Q: What is the starting design, and how does it sit on its target?

A: It is a nanobody directed at an Hpt domain-containing protein from Eubacteriales. All structures and binding changes here are computed predictions, not observations.

Q: So these are the chains, each numbered sequentially rather than by an antibody scheme.

Target: MSENLKTELLSQGVDYATALERFMGKEELYKRFLVKFLADDNFNQLEANIGCRNIEEAFKCAHTIKGLCGNLGFDNLLEEDAQIVEILRSGSMDGVEELFETLSTKYHKLCETIKKYE

Nanobody: EVQLVESGGGLVQPGGSLRLSCAASGFTSSFMFSIGWVRRAPGKGEELVARYSSALGTTSYADSVKGRFTISADISKNTAYLQMNSLRVEDTAVYYCAKSDFMGLGLRFEPDYWGQGTLVTVSS

Co-folded model of the target and the binder:
């Protein structure tokens, strides 16, 4: 694991220490799952379902993303995604687009960081 | 809404076998989750009997069932199984399927979702 990758993740608000415990302290194992996150399609599906206002399907995507972020220590993404989950759970879309714009910025920055050290 | 539905419980003699199934629905695919079987015997607390972590394919078992019970999963069918062999009277319990959004490689299993339970009775 590159020391620069760890530093950049920490600077973005990733809870590296807690996530690493879930991976038995094995940094190369954690990095493998960071790379698997890049291939996950739930973010794209969330975007599409918000765009077509499909609340039920958007909820499923956002909820899955919440679980992935919790496993990987992406507390930075959880800040918006957890709020999106609760709004969608209530059957509403109020405020979701604004939260999603912020989430999207953080998501792409995080993915760019992971790709850089792939 | 996430739903877990157990099946396969029933009455069996000591030494017999049963296979429990847990069908899950209401979510998109995740490459990181854990699923487990928890049992509750009359007058006793809950016991985590078996756990499967999807990310690493790892399993763990309570000492009381090691060598007799096997957890497995069919991710394509969103279904988990508990194969119970060499059953004993003390295995009598309501068995609950439980799922966590966390892959749970450590000692904790903190389920986010629970099934309604299926009764297993081991008796002559």
């Amino acid at each position: 694991m590159s020391e620069n990758l760890k530093t950049e993740l920490l600077s973005q608000g990733v809870d590296y220490a807690t996530a690493l415990e879930r991976f038995m302290g094995k940094e190369e194992l954690y990095k493998r799952f960071l790379v698997k996150f890049l291939a996950d399609d739930n973010f794209n599906q969330l975007e599409a379902n918000i765009g077509c206002r499909n609340i039920e399907e958007a909820f499923k995507c956002a909820h899955t993303i919440k679980g992935l972020c919790g496993n990987l220590g992406f507390d930075n993404l959880l800040e918006e995604d957890a709020q999106i989950v609760e709004i969608l759970r209530s059957g509403s879309m109020d405020g979701v687009e604004e939260l999603f714009e912020t989430l999207s910025t953080k998501y792409h920055k995080l993915c760019e960081t992971i790709k850089k050290y792939e | 809404e996430v739903q877990l539905v157990e099946s396969g419980g029933g009455l069996v003699q000591p030494g017999g076998s049963l296979r429990l199934s847990c069908a899950a629905s209401g979510f998109t695919s995740s490459f990181m989750f854990s699923i487990g079987w928890v049992r509750r015997a009359p007058g006793k607390g809950e016991e985590l009997v078996a756990r499967y972590s999807s990310a690493l394919g790892t399993t763990s078992y309570a000492d009381s069932v090691k060598g007799r019970f096997t957890i497995s999963a069919d991710i394509s069918k969103n279904t988990a199984y508990l194969q119970m062999n060499s059953l004993r009277v003390e295995d009598t319990a309501v068995y609950y399927c439980a799922k966590s959004d966390f892959m749970g490689l450590g000692l904790r299993f903190e389920p986010d979702y629970w099934g309604q339970g299926t009764l297993v009775t081991v008796s002559s």

Where do they meet?

A: Mostly along the target's helices. In the nanobody's CDR1, T28 hydrogen-bonds to target N42 and T64, while F31 and M32 share a largely hydrophobic patch around target F33 and L68. CDR2 also touches target F33. CDR3 makes backbone hydrogen bonds to target N71, and its Y113 bonds to target H63.

Q: What does L107R in CDR3 do?

A: It is predicted to strengthen binding and becomes the best design so far. Neither side chain holds a steady target contact. Binder F27 gains packing against target H63, but the contacts offer no direct explanation.

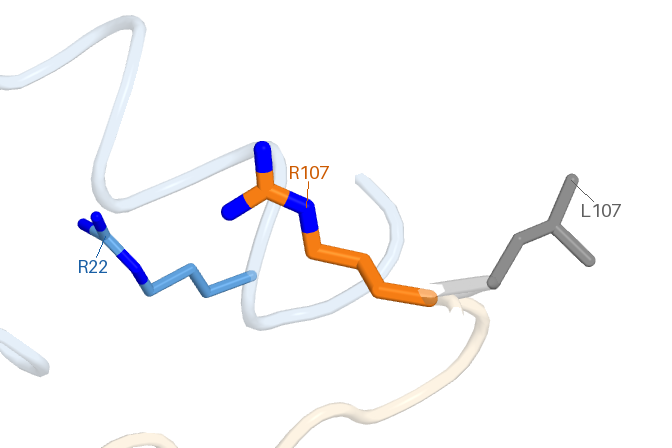
L107R beside target R22, with the old side chain gray, the new one orange and the target blue. Each close-up shows one of several predicted models, with close polar atoms joined by dashes; a bond that most other predictions lack is treated as absent in the text.

Q: What about T28E and S30Q in CDR1, with M103W in CDR3?

A: This variant is far less likely to bind, by the model, and is dropped. Binder T28 had its hydrogen bonds, S30 grazed the target, and M103 lay against target F23. Now no reliable pose emerges. The larger side chains may crowd the interface, though none can be blamed individually.

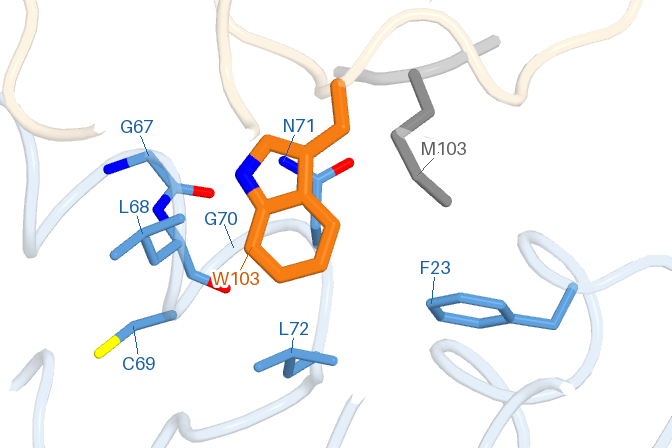
M103W laid onto the earlier pose, with target residues including F23 and N71.

Q: And G26Q, F27Y and M32Y, all in CDR1?

A: A much weaker binder is expected, so none is kept. Binder G26 and F27 contacted target H63, and M32 nestled among target F33, L68, N71 and L72. Tyrosine may fit that patch poorly, but the variant cannot be placed with confidence.

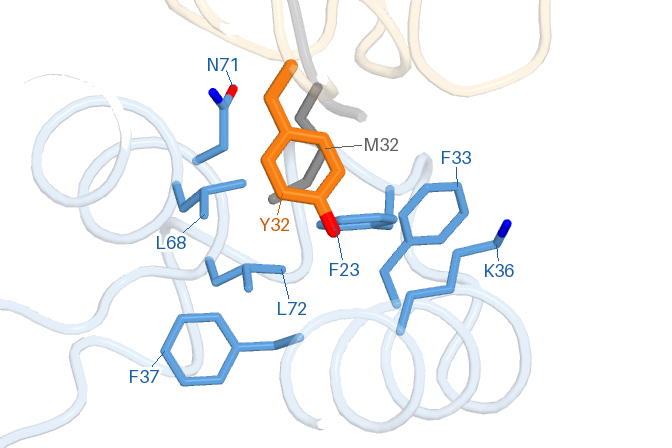
M32Y with target residues including F33, L68 and L72.

Q: How does L105V in CDR3 fare?

A: It is predicted to weaken binding, and leucine stays. Both side chains touch M24 in a target loop, so the contacts leave the loss unexplained.

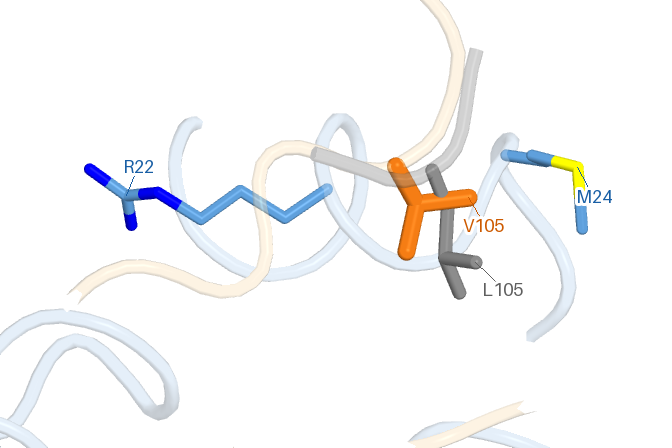
L105V with target R22 and M24.

Q: What happens with S30Y in CDR1?

A: By the model, binding becomes far less likely, so serine remains. It only brushed target T64 and L68, yet tyrosine leaves no dependable pose. There is probably too little room for a ring.

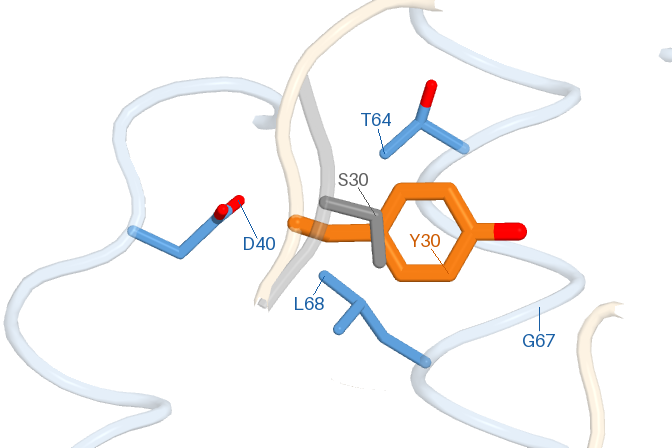
S30Y with target D40, T64, G67 and L68.

Q: And D101Y in CDR3?

A: This variant is expected to be a stronger binder and is the new best design so far. The backbone bond to target N71 persists, while the ring adds packing against target H63 and T64, suggesting that this surface prefers an uncharged partner. Elsewhere, binder V2 and G26 reach target K60, though some contacts lapse, including binder L105 with target M24.

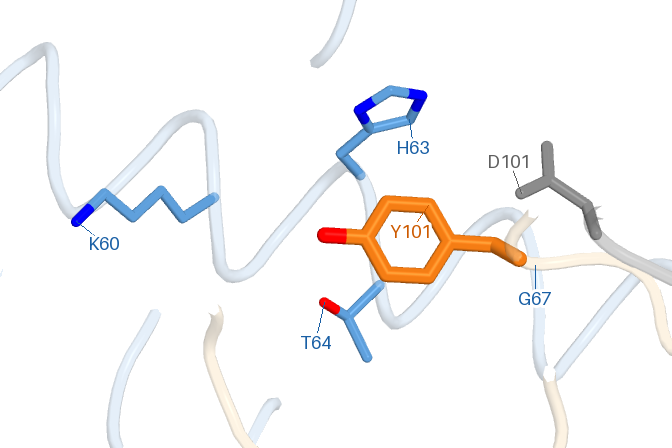
D101Y with target K60, H63, T64 and G67.

Q: What of T28I in CDR1, with Y101F and F102I in CDR3?

A: Together they are predicted to weaken binding greatly and are discarded. Binder F101 still meets target H63, and I102 keeps the contact with target G70. Binder I28, however, lacks threonine's hydroxyl and loses the bonds to target N42 and T64, while neighboring S29 also releases target N42. Losing that polar network is a plausible cause, though it is not isolated.

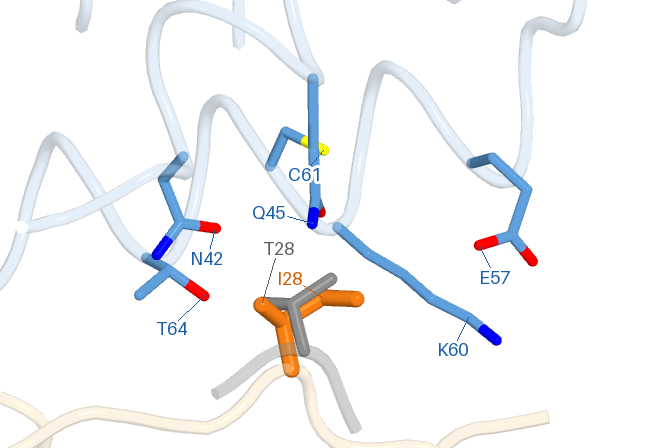
T28I with target residues including N42, K60 and T64.

Q: How about F31W and F33Y in the binder's CDR1, plus Y101E?

A: The model makes this variant less likely to bind, and it is set aside. Binder W31 gains a hydrogen bond to target D40 but loses target F37. E101 gives up the tyrosine's packing, and binder position 33 has no lasting contact either way. A new salt bridge from binder E1 to target R89 apparently fails to compensate.

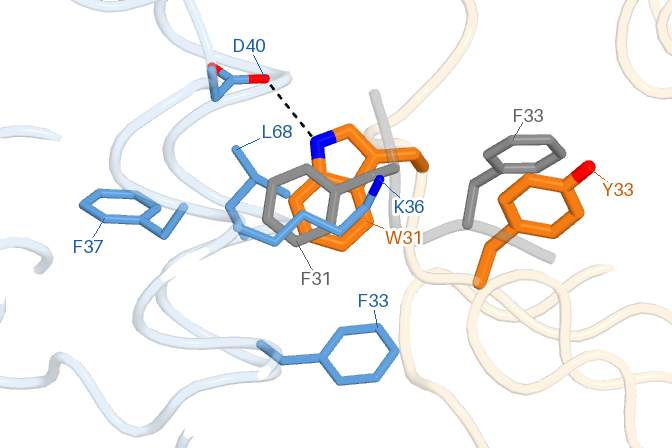
Binder F31W and F33Y with target F33, K36, F37, D40 and L68.

Q: What does G26D do alone?

A: A weaker binder is expected, so glycine stays. Its backbone bond to target K60 disappears, and aspartate finds no steady partner. Binder V2 and T28 also lose target K60, and T28 loses its bond to target N42. Glycine may permit a loop shape that supports these contacts.

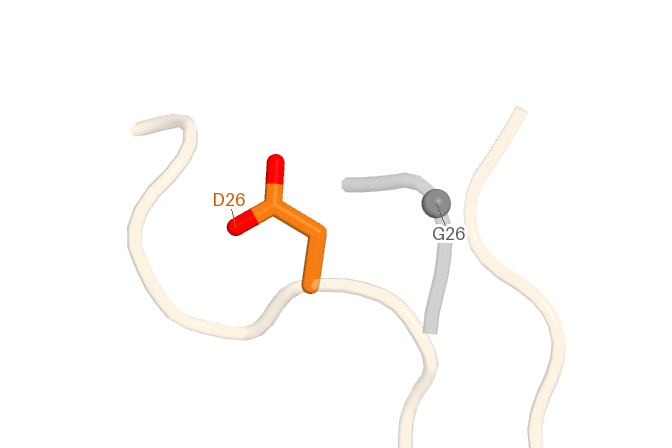
G26D, with the old binder laid onto the new pose.

Q: And G26F with A55D in CDR2 and R107Q?

A: Binding is predicted to weaken sharply, leaving the best design so far unchanged. Binder D55 adds a salt bridge to target K36, and Q107 removes a positive charge that by now lies near target R22. Both look helpful, but F26 comes with the same losses as D26, again suggesting that glycine matters.

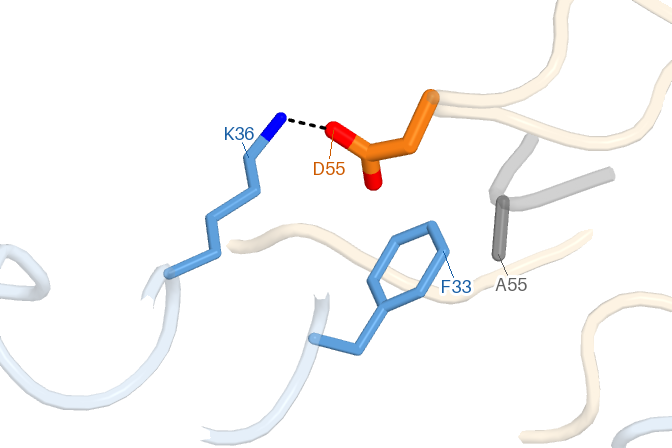
A55D with target F33 and K36.

Q: What about Y101V and M103I in CDR3?

A: This variant is more likely to bind, by the model, and both substitutions carry forward. Binder V101 rests against target H63 and G67, so a ring seems unnecessary there. I103 keeps target N71 but loses R22 and F23, which binder L105 and M32 respectively pick up. Neither substitution can take sole credit.

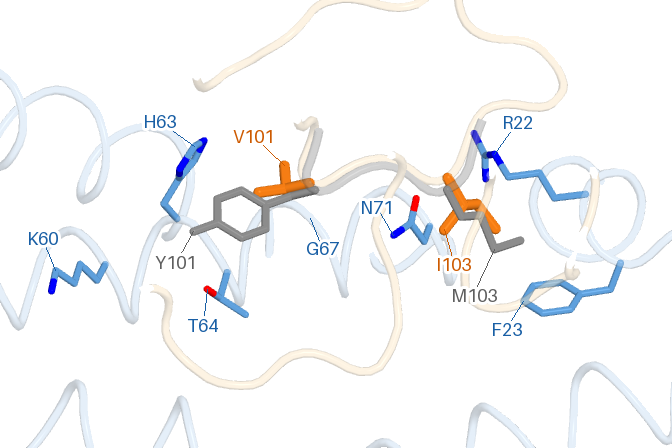
Y101V and M103I with target residues including F23, H63, G67 and N71.

Q: How do F31M in CDR1 and Y113Q in CDR3 fare?

A: They are expected to give a much weaker binder and are not kept. Binder M31 loses phenylalanine's contacts with target F33 and D40, while Q113 loses both packing and hydrogen bonding to target H63. Flexible chains may be poor replacements for these broad rings.

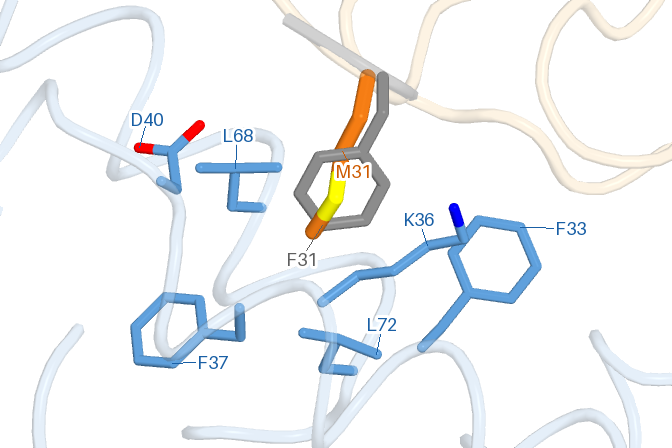
F31M with target residues including F33, F37 and L68.

Q: And M32L in CDR1, with F102D and I103M in CDR3?

A: The combination is predicted to strengthen binding, making it the best design so far. Binder L32 trades target F23 for F33 and remains on the hydrophobic patch. Where F102 touched target G67, D102 forms a salt bridge with target R22, and the restored M103 regains target R22 and F23. Charge pairing and packing may both contribute.

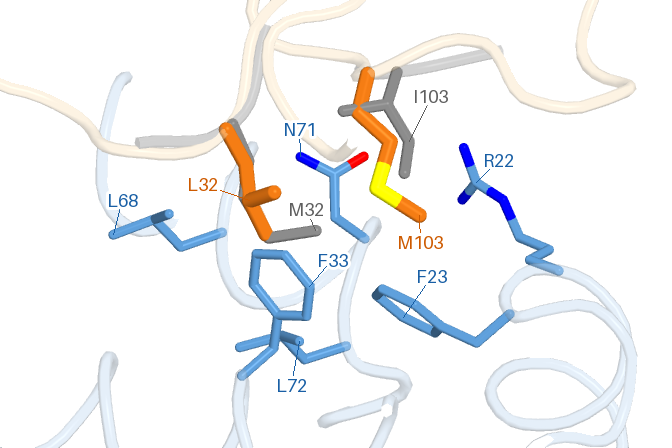
M32L and I103M with target residues including R22, F23, F33 and L68.

Q: What does S29R in CDR1 change?

A: Predicted binding is about the same, and serine is retained. Either residue bonds to target N42 through its backbone, which may explain the tolerance, although binder D112 loses a hydrogen bond to target H63.

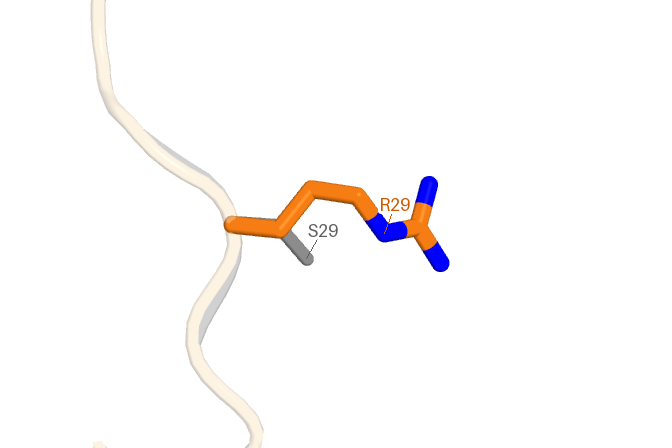
S29R in close-up.

Q: And F31P with Y113L?

A: By the model, this variant is much less likely to bind, and it is dropped. Binder F31 covered the hydrophobic patch and Y113 held target H63; without them, no trustworthy pose appears. Proline may also distort CDR1, and leucine cannot supply tyrosine's hydrogen bond.

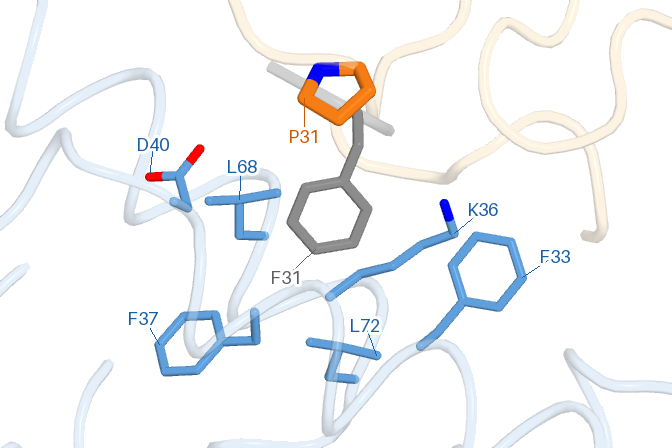
F31P with target residues including F33, F37 and L68.

Q: Which design comes out best overall?

A: The one carrying M32L, D101V, F102D and L107R relative to the start. It is expected to be a far stronger binder, with a confidently modelled interface.

Its sequence: EVQLVESGGGLVQPGGSLRLSCAASGFTSSFLFSIGWVRRAPGKGEELVARYSSALGTTSYADSVKGRFTISADISKNTAYLQMNSLRVEDTAVYYCAKSVDMGLGRRFEPDYWGQGTLVTVSS

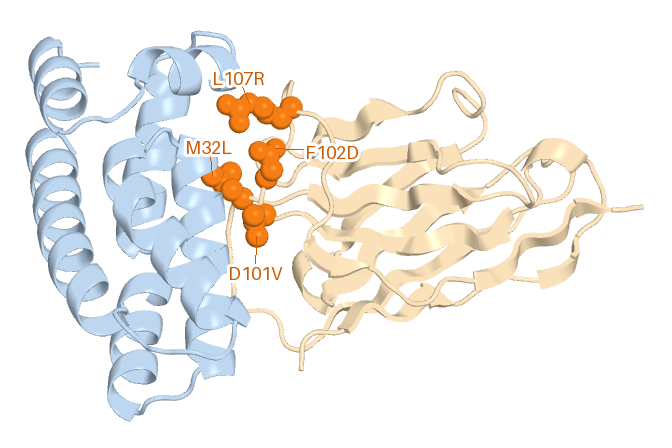
The final complex, with the target pale blue, the binder pale orange and side chains that differ from the start as orange spheres.

Q: What does this target want from a binder?

A: In CDR1, the predictions favor glycine at 26, threonine at 28 for target N42 and T64, and a small residue at 30. Phenylalanine at 31 and an aliphatic side chain at 32 cover the patch around target F33 and L68.

In CDR3, they favor valine or tyrosine at 101 against target H63, backbone bonds from 101 and 103 to target N71, leucine at 105, arginine at 107 and tyrosine at 113. Aspartate at 102 and methionine at 103 appear to suit the region around target R22, though that evidence comes from combined substitutions.

They argue against replacing binder G26 or adding bulk at 30 and, less separably, against removing the hydroxyl at 28 or the rings at 31 and 113.